# Minibinder mutants against a bacterial ferritin-like domain-containing protein

The target is a ferritin-like domain-containing protein from bacteria.

Target sequence: MKANNSLSPEELSSKLGKLFEEELKDIYWAEKALTSALPKMISKATSAELVQALEDHLAETEEQISRVEQVFQLLGKDPSAKKCEAMAGLIKEAEELMEESDEGVMRDAAIISAAQKVEHYEIASYGTLRSFAQTLGLEEAVSILDLTLEEEKNADLTLTEVAVTAVNLEAAGENEE

Starting binder: QKRKLSKAEKEARLERAKAIFEKSKARFEARQAKVQFNEDSPNAEEDRAAHEKELGEEIKSMYEWFFKEALEDMKQ

Computed backbone of the complex, before any changes:
Amino acid sequence: MKANNSLSPEELSSKLGKLFEEELKDIYWAEKALTSALPKMISKATSAELVQALEDHLAETEEQISRVEQVFQLLGKDPSAKKCEAMAGLIKEAEELMEESDEGVMRDAAIISAAQKVEHYEIASYGTLRSFAQTLGLEEAVSILDLTLEEEKNADLTLTEVAVTAVNLEAAGENEE
Amino acid sequence: QKRKLSKAEKEARLERAKAIFEKSKARFEARQAKVQFNEDSPNAEEDRAAHEKELGEEIKSMYEWFFKEALEDMKQ
Repeated sequence: MKANNSLSPEELSSKLGKLFEEELKDIYWAEKALTSALPKMISKATSAELVQALEDHLAETEEQISRVEQVFQLLGKDPSAKKCEAMAGLIKEAEELMEESDEGVMRDAAIISAAQKVEHYEIASYGTLRSFAQTLGLEEAVSILDLTLEEEKNADLTLTEVAVTAVNLEAAGENEE
Repeated sequence: QKRKLSKAEKEARLERAKAIFEKSKARFEARQAKVQFNEDSPNAEEDRAAHEKELGEEIKSMYEWFFKEALEDMKQ
């Protein structure tokens, strides 16, 4: 009788188990790419609230990479990355938009727009991974993935709050001529 | 309309970019030092080679970003 802490060889060979592993490789690549993209966004951000939100999320992203590695360990696999074309495209678009936007509130709006798209990709990805893990009976993986999913949802909400606050302050400043 | 940056503003932006670059590089290197591979895996050599390639690409990207930032500050 096997311990209930990892997939059996038969579960790993299932079509769903293979899809789970492939999507795990995808998000592993995506998270690592974000550790390079977020500092670039931080360097271009003006609002202190936006800088803080991005710094907090960068710190979370580093922990989330470790959690993906933990999930690989639960599968009995070495961590492996597979290029995520979706995230690469989102990052490329973010870089282009930041370069095209004027420094200040417009660039901050561009950064928030790009960062929220990234968060929603991650929300979809981790939601899917959690659902697959649940179907496969990987209870520890579900707990790990759910923690990250909630962090991504909260990061998205924080970015929305920064957007609303920054825009309102600029509008009030324009009216105070 | 973008205004011209003073010498002090250019220097401050470069120092900020340098600080961000150094933090990012340190964070990346610390993370890579924690990565462990199963030495008995039939794919151990291939997995290590792919990891080393990924490492090189990430470091190259960080340096490319930093030099691009430095050139942008010079143009202003």

All structures and binding outcomes here come from computation, and none has been measured.

Mutant 1. Ser24 to Phe and Arg27 to His in the binder's first helix, with Glu69 to Trp in its second, rank worse than the starting design, which remains the running best. Originally, Ser24 grazes target Pro39, Arg27 lies against target Leu58 and forms a salt bridge with target Glu62, and Glu69 pairs with target Lys44. The mutant cannot be placed reliably on the target. Losing two charge pairs may be the cause, but the mutations cannot be judged separately.

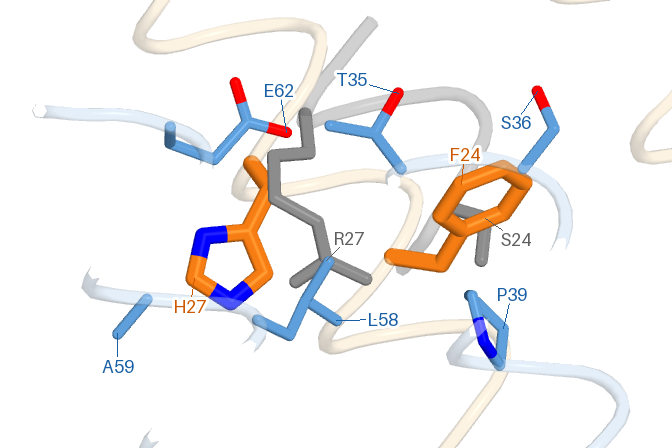
Arg27 to His and Ser24 to Phe near target Pro39, Leu58 and Glu62, with old side chains in gray, new ones in orange and target residues in blue. Dashes in these pictures mark polar contacts in a single prediction; the discussion ignores those that don't recur across predictions.

Mutant 2. Ile20 to Val and Lys23 to Leu in helix 1, plus Trp65 to His in helix 2, are predicted to diminish binding. In the running best, Ile20 rests on target Pro39 and Ser43, Trp65 covers target Lys40 and Ser43, and Lys23 only just reaches target Glu55. No dependable binding mode emerges for the mutant. Valine and histidine are both smaller than the residues they replace, so together they may leave the patch around target Ser43 poorly covered.

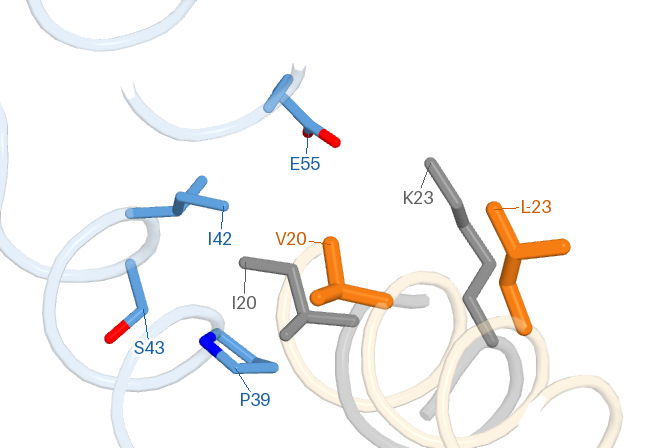
Ile20 to Val and Lys23 to Leu, overlaid on the earlier design's pose, beside target Pro39, Ile42, Ser43 and Glu55.

Mutant 3. Asn38 to Ser, in the loop between the binder's helices, ranks about the same and is not kept. The backbone hydrogen bond from Asn38 to target Asp78 gives way to a glancing contact. Binder Arg16 also stops packing against target Ser43, and binder Glu58 loses its hydrogen bond to target Ser36. These interactions appear to contribute little in this design.

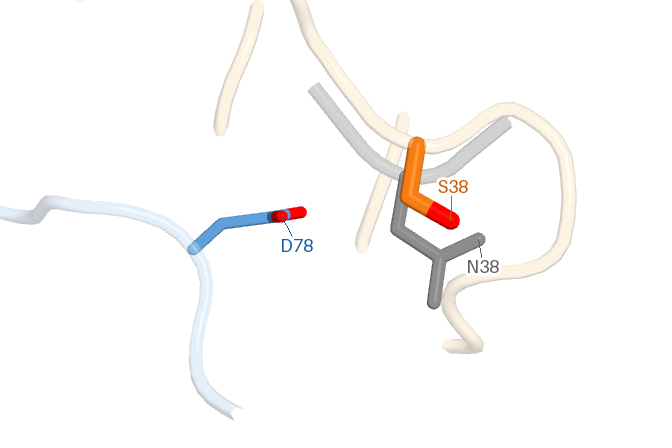
Asn38 to Ser next to target Asp78.

Mutant 4. Trp65 to Phe ranks far better and becomes the running best. Where tryptophan lies on target Lys40 and Ser43, phenylalanine contacts target Lys40, Lys44 and Glu95, and the binder shifts. Binder Ser24 now meets target Pro39, while binder Phe66 meets target Pro39 and Lys40. The smaller ring may fit better against the hydrocarbon stems of the charged side chains and let its neighbours settle in. This seems to outweigh the loss of three polar links, from binder Asn38, Glu54 and Glu58 to target Asp78, Lys32 and Ser36, respectively.

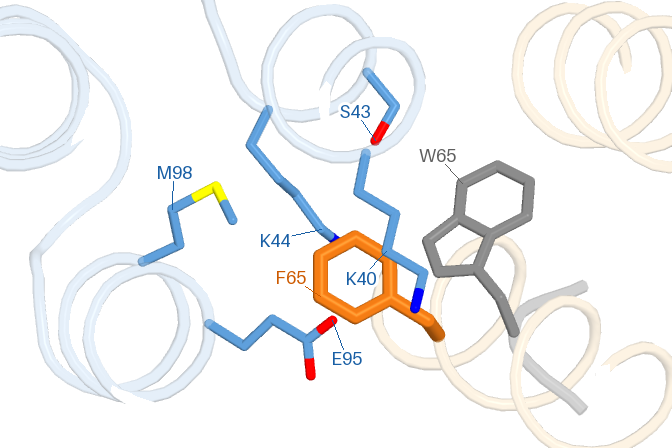
Trp65 to Phe among target Lys40, Ser43, Lys44, Glu95 and Met98.

Mutant 5. With Arg31 to Met in helix 1, the design is expected to be a weaker binder, and the mutation is dropped. Arg31 forms a salt bridge with target Glu62 and leans on target Ile65, whereas methionine contacts target Thr35 instead. New polar links appear elsewhere, including one between binder Lys23 and target Glu55, but apparently do not compensate. Methionine is long and flexible yet uncharged, which suggests that this site favors a positive charge.

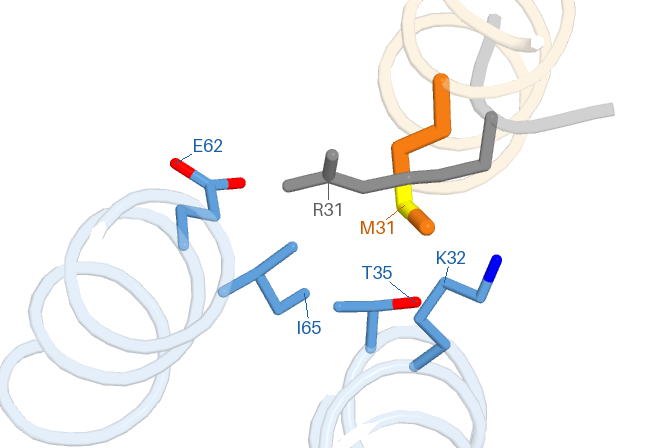
Arg31 to Met with target Lys32, Thr35, Glu62 and Ile65.

Mutant 6. Combining Lys2 to Arg, Arg31 to Met and Phe65 to Met gives a design that ranks far worse than mutant 4. Lys2, near the binder's N terminus, has no stable partner in the running best. The other two mutations remove the charge facing target Glu62 and the ring lying against target Lys40, Lys44 and Glu95, and the resulting complex is too uncertain to interpret. Arg31 to Met is already unfavorable alone, and losing the flat, rigid ring plausibly adds to the cost.

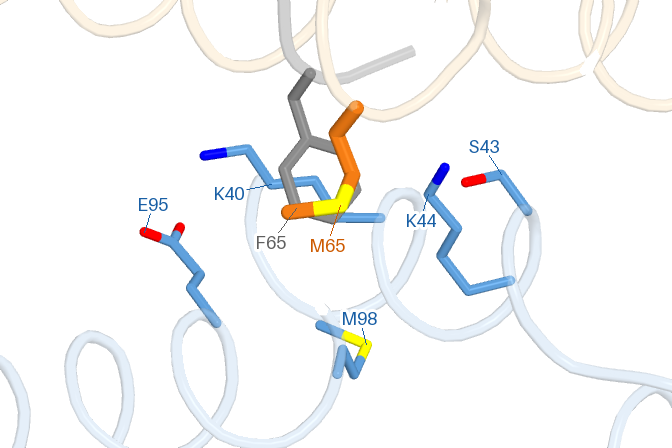
Phe65 to Met near target Lys40, Lys44, Glu95 and Met98.

Mutant 7. Glu58 to Gln, in helix 2, ranks worse and is set aside. Glutamate only brushes target Ser36 in the running best, and glutamine holds no consistent contact with the target. The mutation removes a negative charge while keeping nearly the same shape, but these sparse contacts do not explain the decline.

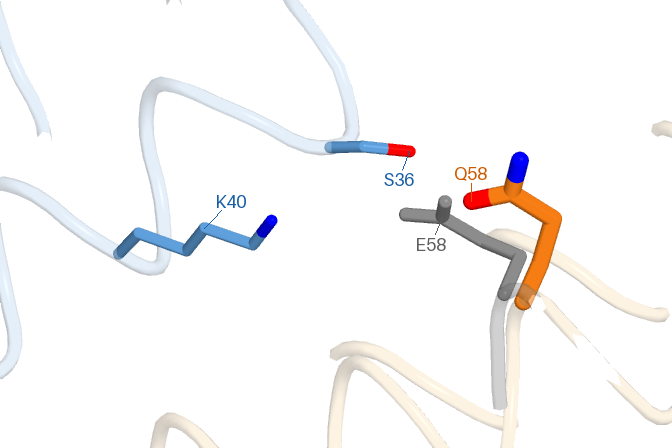
Glu58 to Gln beside target Ser36 and Lys40.

Mutant 8. Phe28 to Met, in helix 1, is predicted to boost binding greatly, and it joins Phe65 in the running best. The phenylalanine at position 28 makes only marginal contact with target Ser36, while methionine packs against it. As the binder repositions, its Arg31 gains a hydrogen bond to target Thr35 and packing with target Glu62, and its Phe37 reaches target Asp78. Binder Glu69 loses a salt bridge to target Arg107 but also escapes the like charge of target Glu103. A flexible chain probably follows the target helix more easily than a rigid ring, improving the fit around it.

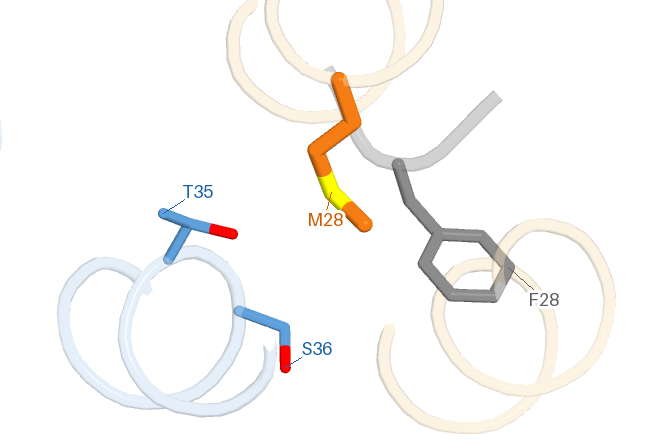
Phe28 to Met facing target Thr35 and Ser36.

Mutant 9. Lys2 to Tyr ranks far worse, leaving mutant 8 as the running best. In that design, Lys2 forms a salt bridge with target Asp102. Tyrosine cannot supply the charge and merely skims target Glu170, and the salt bridge between binder Lys68 and target Glu99 disappears too. The drop likely reflects the loss of both links to this acidic stretch of the target.

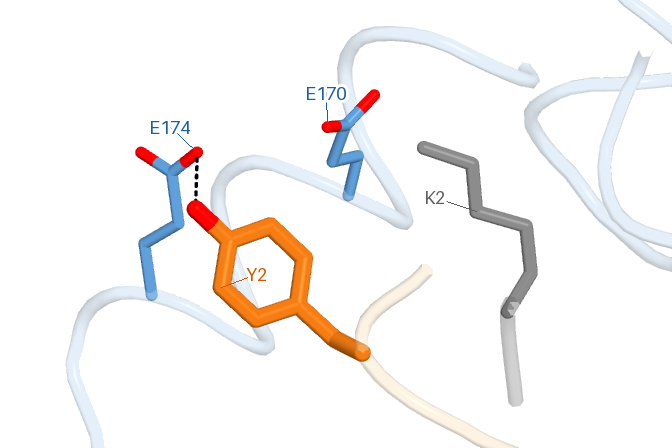
Lys2 to Tyr near target Glu170 and Glu174, with the old binder overlaid on the new pose.

Mutant 10. Phe37 to Tyr in the loop, with Glu58 to Met and Phe66 to Ile in helix 2, is expected to give a stronger binder, and all three enter the running best. Tyr37 keeps the contact with target Asp78, and Ile66 keeps those with target Pro39, Lys40 and Ser43. Position 58 changes most, exchanging a hydrogen bond to target Ser36 for packing against target Trp29, Lys32 and Ala33. Binder Ile20, Met28 and His51 gain contacts with target Ile42, Thr35 and Ser80, respectively, while the losses include binder Glu54's salt bridge to target Lys32. Covering more nonpolar surface is a plausible benefit, although no single mutation can be credited.

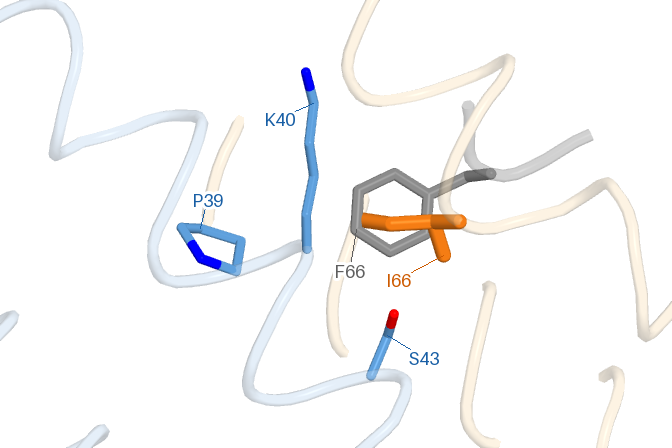
Phe66 to Ile against target Pro39, Lys40 and Ser43.

Mutant 11. Arg27 to Lys leaves the ranking essentially unchanged, so arginine stays. In the running best, Arg27 packs against target Glu62, and lysine forms a salt bridge with that same residue. Elsewhere, binder Arg16 regains packing with target Ser43, while binder Glu69 moves near the like-charged target Glu103. Either long, positive side chain seems adequate at position 27.

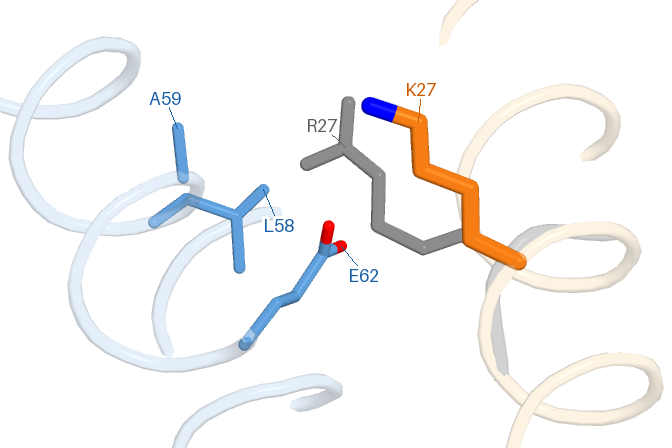
Arg27 to Lys alongside target Leu58, Ala59 and Glu62.

Mutant 12. Arg31 to Glu, Met62 to Gly and Ile66 to Ser together are predicted to diminish binding sharply. In the running best, Arg31 pairs with both Glu62 and Glu69 of the target, while binder Met62 and Ile66 share the surface around target Pro39 and Lys40. The mutant has no trustworthy docked arrangement. Glutamate at position 31 would probably repel the two target acids, and glycine and serine strip away nonpolar bulk. Glycine may also loosen helix 2, so several causes are possible.

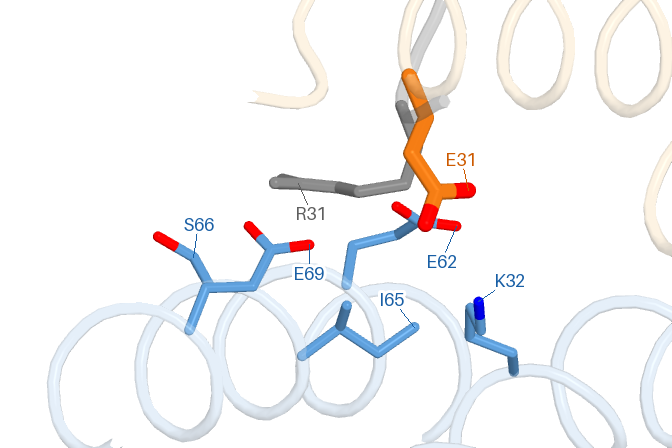
Arg31 to Glu, superimposed on the earlier design's pose, near target Glu62, Ile65 and Glu69.

Mutant 13. The design carrying Arg16 to Leu in helix 1, Asn38 to Asp in the loop and Ala44 to Asp in helix 2 ranks worse. Arg16 donates hydrogen bonds to the backbone of target Ile42 and Ser43, whereas leucine finds no lasting partner. Asp38 puts a negative charge beside target Asp78 in place of a backbone hydrogen bond, and position 44 loses its faint contact with that residue. Binder Tyr37, His51 and Met58 also let go of target Asp78, Ser80 and Trp29, respectively. Repulsion may be pushing the loop end of the binder away, though its share of the result is not isolated.

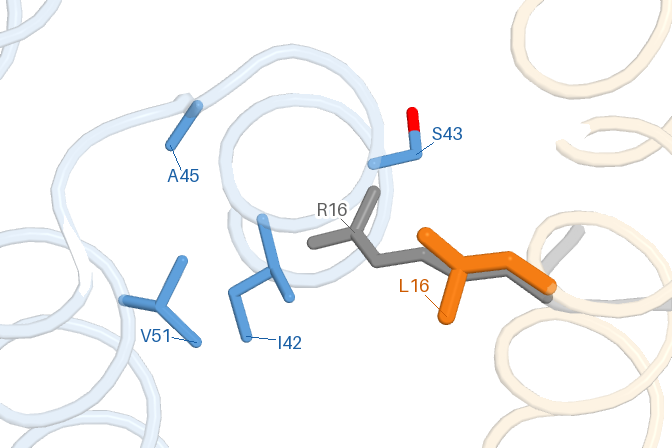
Arg16 to Leu with target Ile42, Ser43, Ala45 and Val51.

Mutant 14. Ser61 to Ala, in helix 2, ranks about level with the running best and is not carried forward. The serine forms a hydrogen bond with target Lys40, which alanine scarcely reaches. That bond appears dispensable, perhaps because water can satisfy the lysine just as well.

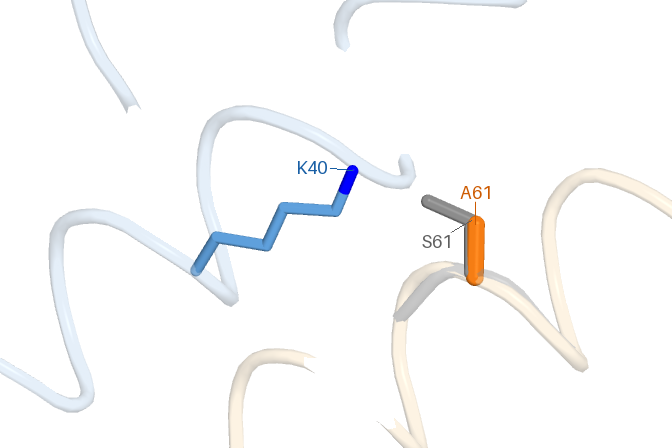
Ser61 to Ala next to target Lys40.

Mutant 15. With Met58 to Glu, Met62 to Glu and Phe65 to His, the design is expected to be a far weaker binder. The three original residues form a nonpolar strip along helix 2. Met58 covers target Trp29, Lys32 and Ala33; Met62 covers target Ser36, Pro39 and Lys40; and Phe65 sits among target Lys40, Lys44, Glu95, Met98 and Glu99. Where the mutant would sit is uncertain. Burying charged or polar groups is costly, so this surface probably favors hydrophobic packing despite its lysines.

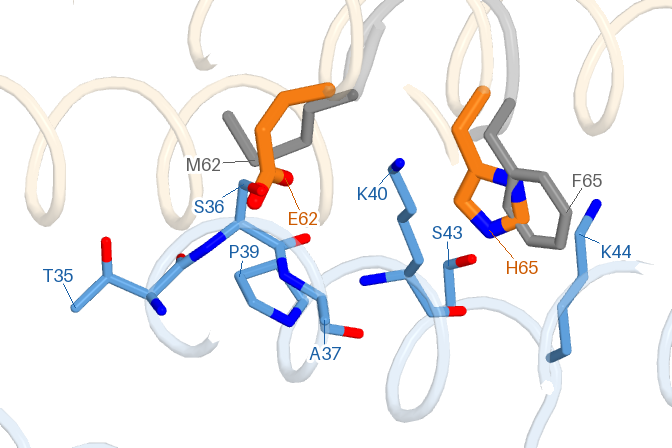
Phe65 to His and Met62 to Glu, overlaid on the earlier design's pose, near target Ser36, Pro39, Lys40 and Lys44.

Mutant 16. Ile20 to Met and Arg31 to Lys in helix 1, with Val35 to Tyr in the loop, rank far worse. Met20 retains target Ile42 and Ser43 but misses target Pro39. Lys31 touches target Glu62 and forms a hydrogen bond with target Ser66, but lacks arginine's two salt bridges and its contact with target Ile65. Tyr35, like valine, makes only slight contact, and binder Met28 comes away from target Thr35 and Ser36. Arginine's broad charged group may span the two glutamates in a way lysine cannot, although the other mutations could also contribute.

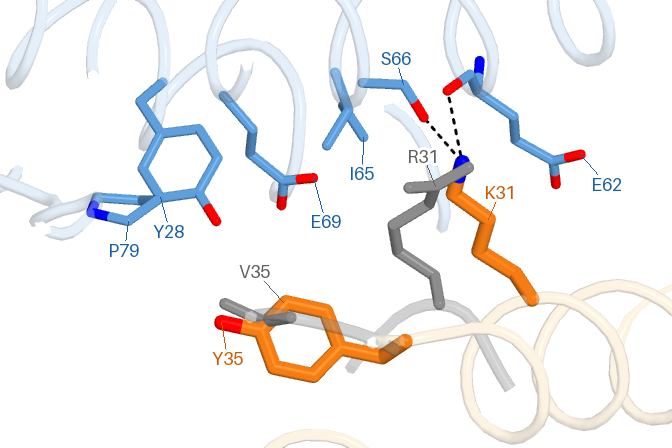
Arg31 to Lys and Val35 to Tyr among target Tyr28, Glu62, Ile65, Ser66 and Glu69.

Mutant 17. Arg31 to Met, now made alone on mutant 10, ranks far worse. It removes the charge that pairs with target Glu62 and Glu69, and no reliable placement is found for the binder. The penalty is larger than in mutant 5, possibly because the arginine here holds two salt bridges rather than one.

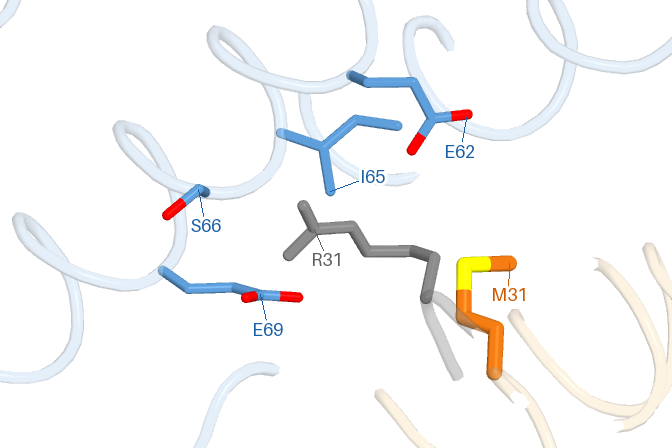
Arg31 to Met, superimposed on the earlier design's pose, by target Glu62, Ile65, Ser66 and Glu69.

Mutant 18. Arg16 to Tyr makes no appreciable difference to predicted binding and is not kept. The hydrogen bonds to the backbone of target Ile42 and Ser43 are replaced by packing against that serine. The ring may make up for the lost bonds, or the bonds may be worth little in the first place.

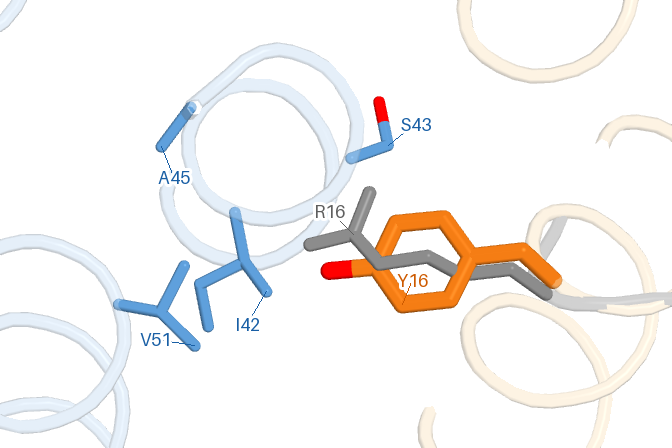
Arg16 to Tyr near target Ile42, Ser43, Ala45 and Val51.

The best design overall is mutant 10, which ranks far better than the start and has a confidently predicted interface. It carries Phe28 to Met, Phe37 to Tyr, Glu58 to Met, Trp65 to Phe and Phe66 to Ile.

Final binder: QKRKLSKAEKEARLERAKAIFEKSKARMEARQAKVQYNEDSPNAEEDRAAHEKELGEMIKSMYEFIFKEALEDMKQ

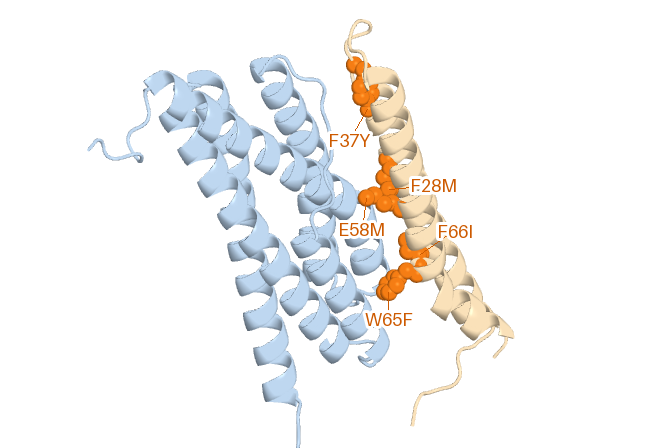
The final complex, with the target in pale blue, the binder in pale orange and the side chains that differ from the start as orange spheres.

The predictions favor a binder that lays medium-sized hydrophobic side chains along the target helix running from Trp29 to Lys44. The clearest evidence is for binder Phe65 and Met28, each a large gain alone over a bulkier aromatic residue. Binder Ile20, Met58, Met62 and Ile66 complete this surface, although their support comes from contacts and combined mutations.

Around that core, the predictions favor positive side chains facing the target's acids, above all arginine at binder position 31, opposite target Glu62 and Glu69. Binder position 27 accepts arginine or lysine, and lysine is preferred to tyrosine at position 2, even though its salt bridge appears only in some poses. The hydrogen bonds from binder positions 16, 38 and 61 each seem dispensable. The changes to avoid are replacing binder Arg31 and, judging from combined mutations, putting charged, polar or very small residues in the hydrophobic strip of helix 2 or adding a negative charge beside target Asp78.